Shaping a minibinder against an RNase H domain

A surface built from loops and helices, with hydrophobic side chains scattered among charged and polar ones, poses a mixed chemical problem. A binder has to cover the greasy parts while offering partners to the polar groups it takes away from water. Here that surface belongs to an RNase H type-1 domain-containing protein from Candidatus Peregrinibacteria, and the binder is a helical protein of 69 residues. All structures are modeled, and every effect on binding is an estimate that no experiment has tested.

Target sequence: MGGTLNLYTDGGSRGNPGQAAIACVIEDPARGILLKEYAEVIGIETNNVAEYRALIEGLRIAKRYHPNKLVCHLDSELIVRQLNGTYRVKMEHLKQFVDEVQELAQSFSDITFVHIPREDNHRADALVNKALDNHPSPKYGS

Starting binder: MSRLERLLERGLSFEEAMEILAREDPETAQRIDLEQVRRYFGADDPEARAAYLRAIARLEALYEEENRR

The two are predicted to dock like this:
């Protein structure tokens, strides 16, 4: 199984915090095929936790394909900059997610994280929205 | 008694207290976890997690604004 795969992830919530979902899409651009779509509601979370959990689950799934190179596409500029070391991760609860991403990243011989505009992440975004539409937010905090 | 406890005893909402704490002792605010929040609400109080997540979301927004500057 070699070659380059594209991973697209999105995580989001209805409200922040709010009912959250994660999604990932894996494609093989050389063959022009979609390998995997995955989505899951994850309960009440913040937006940033949902984004990190989407990437973590996407990396776990992508690892099964043993790509020579994995290009991870996120529409969260903050998270891409945190992963590339440009932004310091200030909140302690986020550091565990960064550590998990970095640990999973070691399974890939060539991995990069790139920021993309939201409109270029439409498949993952649509999966998140579909998952949330099927599981309306419970009332939280009351 | 912690700074956060003193703010809460004055009747501030958890979110209000956390915003003040973030200005006055940012390291403590950055390290808040759910177990610390449960000490203030009670271990089984369902509002504890909701308050924690609201505070985390607010602090993350503040720090994101600082990063853009």
């Amino acid at each position: 199984m070699g070659g380059t795969l594209n991973l697209y992830t999105d995580g989001g919530s209805r409200g922040n915090p709010g009912q959250a979902a994660i999604a990932c899409v894996i494609e093989d651009p050389a063959r022009g095929i979609l390998l995997k779509e995955y989505a899951e509601v994850i309960g009440i979370e913040t937006n940033n936790v949902a984004e990190y959990r989407a990437l973590i689950e996407g990396l776990r799934i992508a690892k099964r394909y043993h790509p020579n190179k994995l290009v991870c596409h996120l529409d969260s500029e903050l998270i891409v900059r945190q992963l590339n070391g440009t932004y310091r991760v200030k909140m302690e609860h986020l550091k565990q997610f960064v550590d998990e991403v970095q640990e999973l990243a070691q399974s890939f011989s060539d991995i990069t994280f790139v920021h993309i505009p939201r409109e270029d992440n439409h498949r993952a975004d649509a999966l998140v929205n579909k998952a949330l539409d099927n599981h309306p937010s419970p009332k939280y905090g009351s | 008694m912690s700074r956060l406890e003193r703010l809460l005893e004055r009747g501030l909402s958890f979110e209000e207290a956390m915003e003040i704490l973030a200005r006055e002792d940012p390291e403590t605010a950055q390290r808040i976890d759910l177990e610390q929040v449960r000490r203030y609400f009670g271990a089984d109080d369902p509002e504890a997690r909701a308050a924690y997540l609201r505070a985390i979301a607010r602090l993350e927004a503040l720090y994101e604004e600082e990063n853009r500057r």

The binder engages mainly through helix 5, which runs from target residues I44 and P17, past N48 and H93, to Y87 and K90. From helix 3, binder Q30 rests against target K90 and M91 and shares a backbone hydrogen bond with E92. Each round makes a mutation in the binder and compares it with the running best, initially the starting design.

Round 1 tries E66T, which gives a poorer predicted binder. The glutamate, near the end of helix 5, forms a salt bridge with target K90. Threonine is short and neutral, so it probably cannot replace that pairing, though the variant has no reliable modeled pose to inspect.

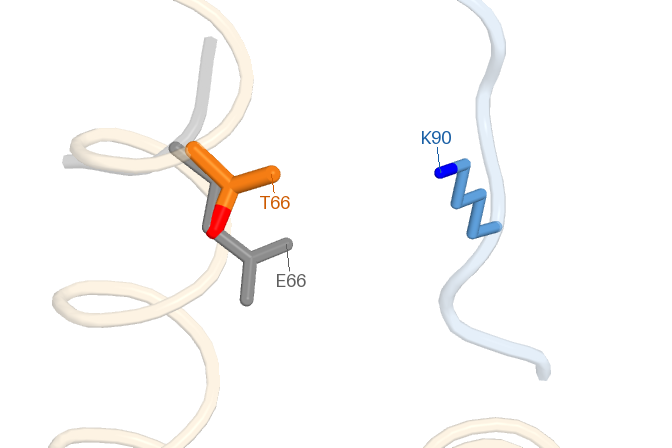
Binder mutation E66T, with the old side chain in gray, the new one in orange and target K90 in blue. Dashes in these pictures mark polar contacts in a single prediction; the text counts only contacts that most of the models share.

In round 2, R49F is a much poorer predicted binder. The arginine, early in helix 5, hydrogen bonds to the backbone of target I44 and pairs with the charge of E45. Phenylalanine can do neither, and the binder's placement becomes uncertain, suggesting that R49 anchors this end of the helix.

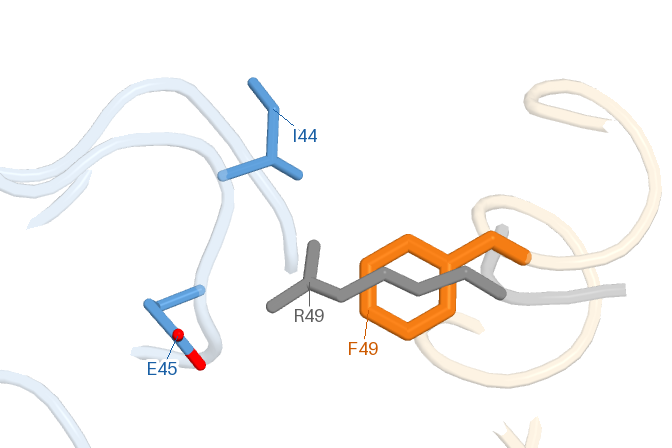
R49F beside target I44 and E45.

Round 3 tests E66Q, and the result is a poorer predicted binder, again without a dependable pose. Glutamine keeps roughly the size of glutamate but lacks its charge. Together with the threonine result, this points to the attraction to target K90 as the useful feature.

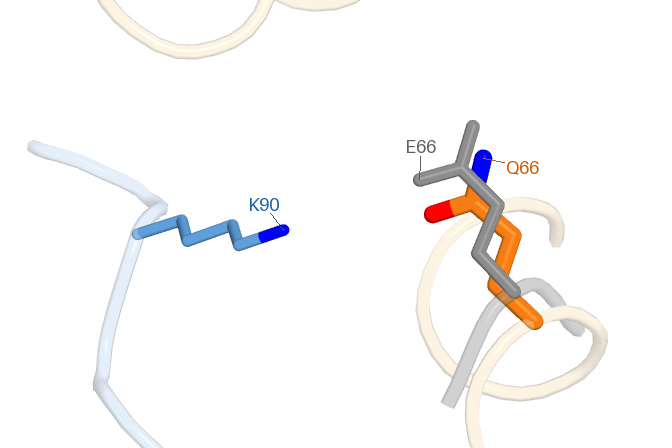
E66Q beside target K90.

With I56L in round 4, predicted binding is about unchanged. Both isomers lean on target H93 from the middle of helix 5, and binder E60 picks up a contact with target L94 to no evident benefit. The starting design remains the running best.

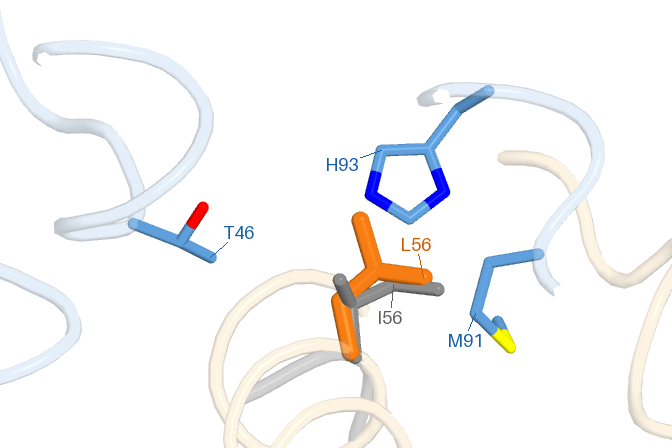
I56L with target T46, M91 and H93.

Round 5 introduces Y63I, yielding a better predicted binder. Like tyrosine, isoleucine at this helix 5 position lies against target K90 and M91, but binder I56 and E60 now touch M91 as well. Removing the bulky ring may let the helix settle more snugly around that methionine. Y63I is carried forward.

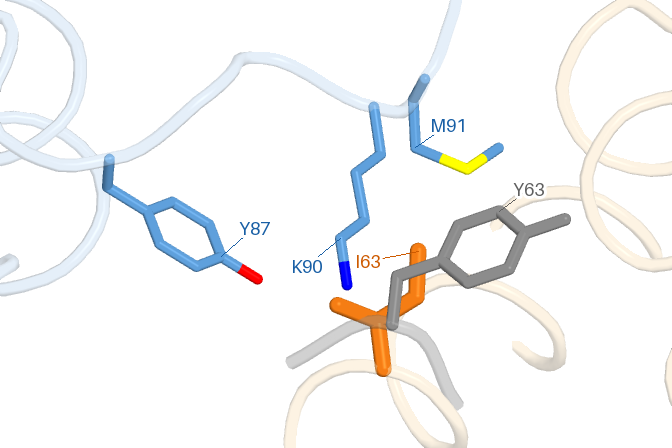
Y63I with target Y87, K90 and M91.

L62I, in round 6, makes a poorer predicted binder and is dropped. Neither side chain has a lasting contact with the target, although binder I56 loses its contact with target T46. A small shift of helix 5 is possible, but direct contacts do not explain the result.

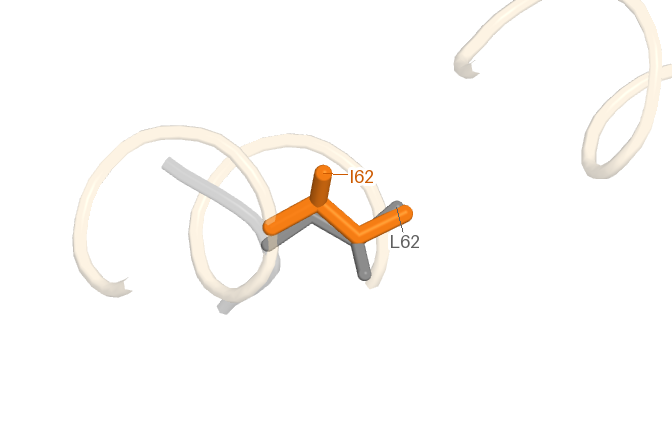
L62I, with no target residue near enough to draw.

Round 7 tries E60K and produces a much poorer predicted binder. E60 sits at the center of the interface, hydrogen bonding to target N48 and H93 and touching M91. Lysine reverses the charge and cannot accept hydrogen bonds, which plausibly explains why no convincing bound arrangement emerges.

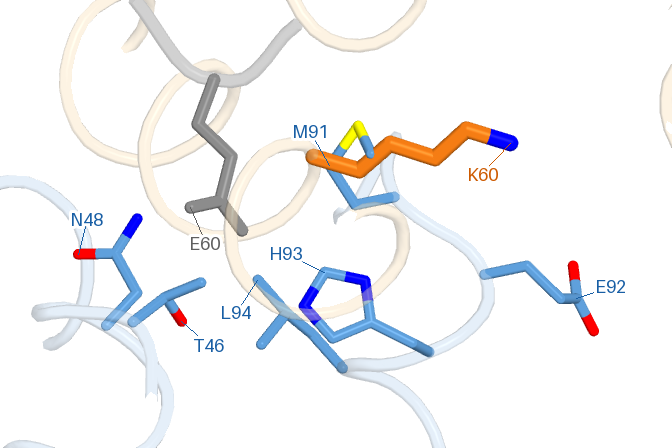
E60K laid onto the earlier design's pose, with target T46, N48, M91, E92, H93 and L94.

Round 8 applies I56L to the design carrying Y63I, and it is a much poorer predicted binder. In this background I56 fits against target T46, M91 and H93, while the leucine variant cannot be placed reliably. Perhaps the closer fit leaves less room for a differently branched side chain. A mutation that is harmless in one background, as in round 4, can be costly in another.

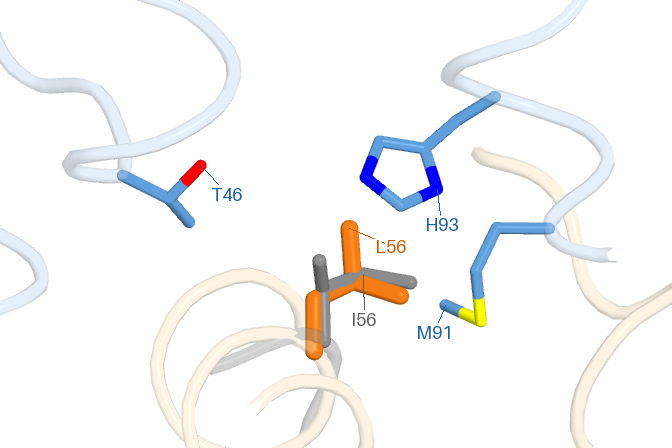
I56L among target T46, M91 and H93.

In round 9, N67M gives a much better predicted binder. The asparagine at the end of helix 5 reaches only target Y87, which it touches and hydrogen bonds. Methionine gives up that bond but extends across target E77, L78, R81 and Y87, and binder I63 also comes against Y87. Its flexible, nonpolar chain likely suits a patch made of leucine, an aromatic ring and the carbon stems of charged residues. The running best now carries Y63I+N67M.

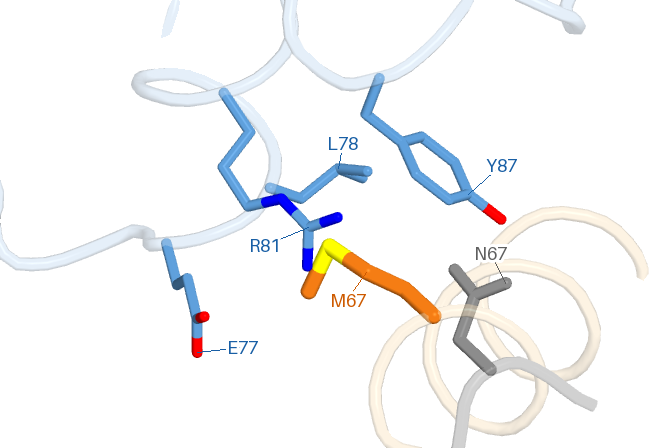
N67M with target E77, L78, R81 and Y87.

Round 10 tests E64I, a much poorer predicted binder. Isoleucine preserves this helix 5 position's contact with target L78 but loses the hydrogen bond to target N48. Binder R31 and I63 also slip from target E92 and K90, respectively, while binder E60 gains a hydrogen bond to target T46 and packing against H93. Those gains apparently fall short, and N48 seems to need its polar partner.

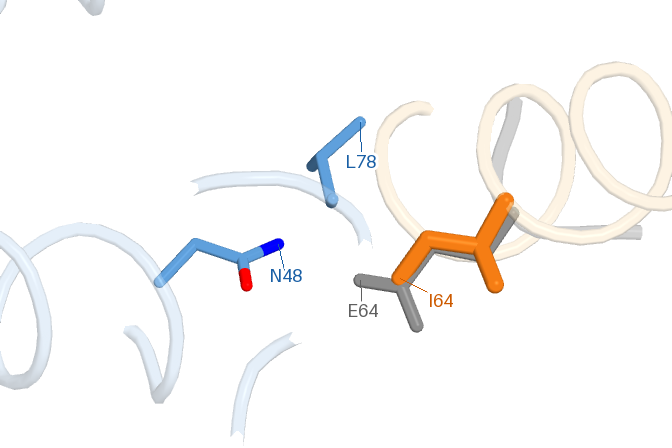
E64I beside target N48 and L78.

R54K follows in round 11 and is a much poorer predicted binder. The helix 5 arginine lies against target P17, which lysine only grazes. Since charge is conserved, the flat guanidinium group or its longer reach may be what matters. Among other shifts, binder R31 leaves target E92 and binder D33 approaches it, bringing negative charges together.

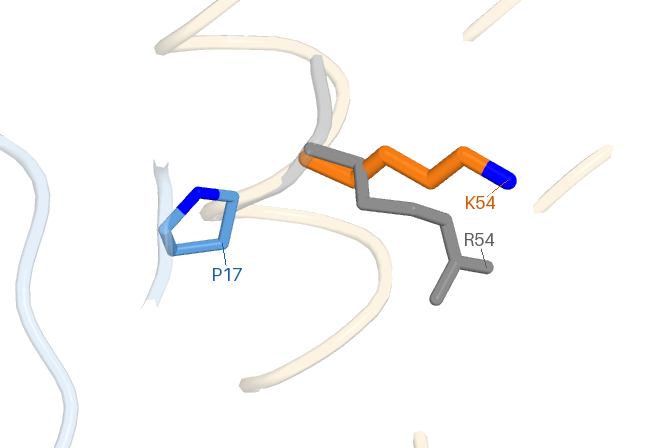
R54K beside target P17.

Round 12 brings R31Y, and the design is a much poorer predicted binder. R31 reaches from helix 3 to rest against target E92. A rigid, neutral ring is presumably a worse neighbor for that acidic residue, but the variant's pose is too uncertain to say.

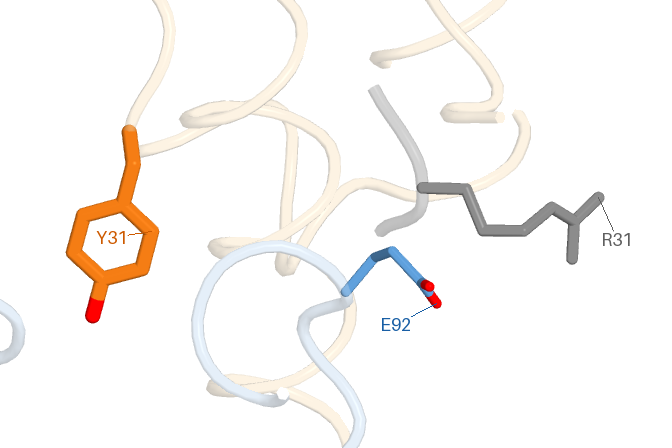
R31Y laid onto the earlier design's pose, next to target E92.

In round 13, I63D leaves predicted binding about the same. Isoleucine makes nonpolar contact with target Y87, K90 and M91. Aspartate still touches Y87, adds hydrogen bonds to it and forms a salt bridge with K90, while both this position and binder I56 lose hold of target M91. Polar gains appear to balance lost packing, and the running best keeps I63.

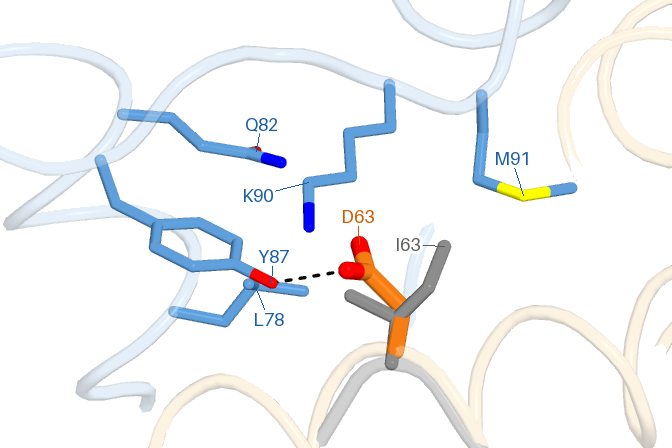
I63D with target L78, Q82, Y87, K90 and M91.

Round 14 tries E66Y, giving a much poorer predicted binder with no trustworthy pose. In the running best, E66 hydrogen bonds to target Y87 as well as pairing with K90. Tyrosine removes the charge, as threonine and glutamine do, and its bulk may add to the cost.

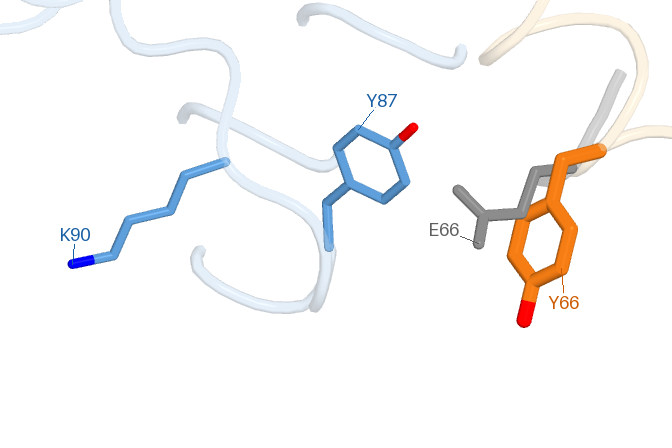
E66Y beside target Y87 and K90.

With L59F in round 15, the design becomes a much poorer predicted binder. L59 meets target M91 from helix 5, in a region already occupied by binder Q30, I56, E60 and I63. A larger ring could crowd this cluster, though there is no well-defined complex to confirm it.

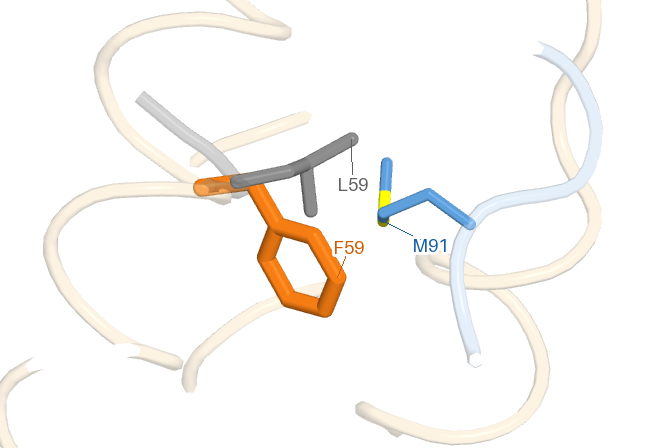
L59F beside target M91.

Round 16 tests M67E, which is a much poorer predicted binder. Glutamate abandons target E77, L78 and R81, instead hydrogen bonding to Y87 and forming a salt bridge with K90. Meanwhile binder E66 loses its own bridge to that lysine, and binder I63 loses target Y87. The new charge seems to compete for a partner already taken while sacrificing the methionine's packing.

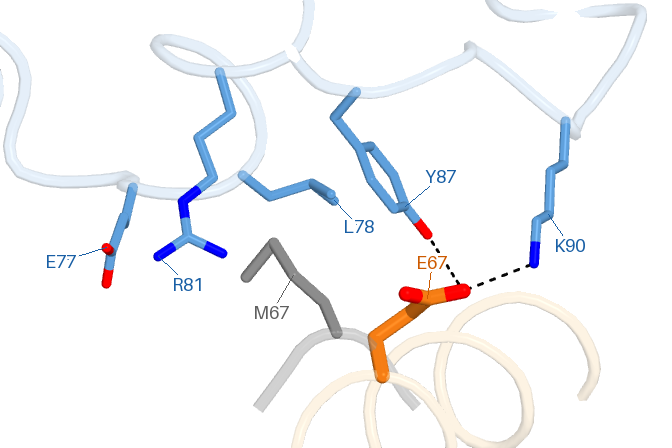
M67E with target E77, L78, R81, Y87 and K90.

In round 17, R31V yields a much poorer predicted binder. Where arginine rests against target E92, valine only brushes E92 and K90. As both tyrosine and valine fare badly, this position probably benefits from a long, positive side chain.

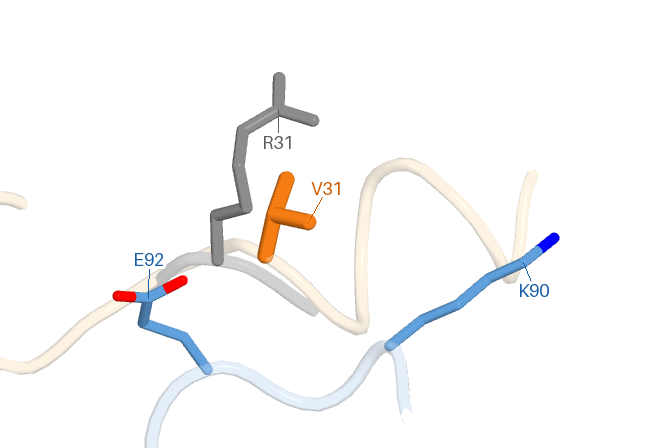
R31V beside target K90 and E92.

The best design overall carries Y63I+N67M. It is a much better predicted binder than the start, and its interface is modeled with confidence.

Final binder: MSRLERLLERGLSFEEAMEILAREDPETAQRIDLEQVRRYFGADDPEARAAYLRAIARLEALIEEEMRR

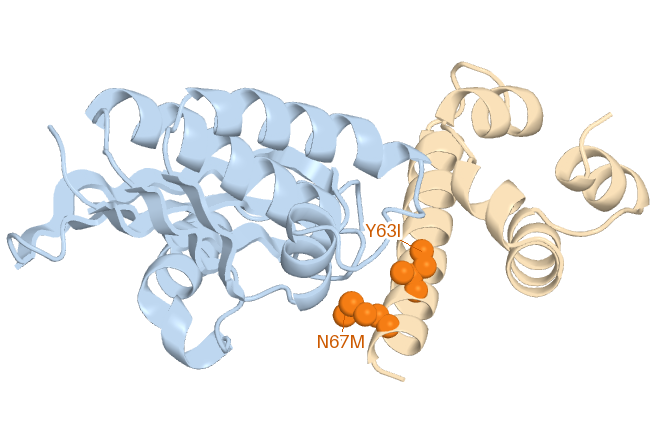
The whole final complex, with the target in pale blue, the binder in pale orange and the side chains changed by Y63I+N67M as orange spheres.

For this target, the predictions favor a helix that combines polar anchors with closely fitted nonpolar side chains. The favored anchors are binder R49 for target I44 and E45, binder E60 for target N48 and H93, binder E64 for target N48, and binder E66 for target Y87 and K90. Arginine is also preferred at binder positions 31 and 54, facing target E92 and P17. The largest predicted gain comes from methionine at binder position 67, reaching the patch around target L78 and Y87. Position 63 appears to prefer something smaller than tyrosine, with isoleucine and aspartate serving about equally through different contacts.

The predictions also favor keeping binder I56 and L59 against target M91, and leaving binder L62 alone despite its lack of steady contact. They argue against neutralizing or reversing the charged anchors, crowding target M91 with aromatic rings, and adding an acid at binder position 67 that competes for target K90.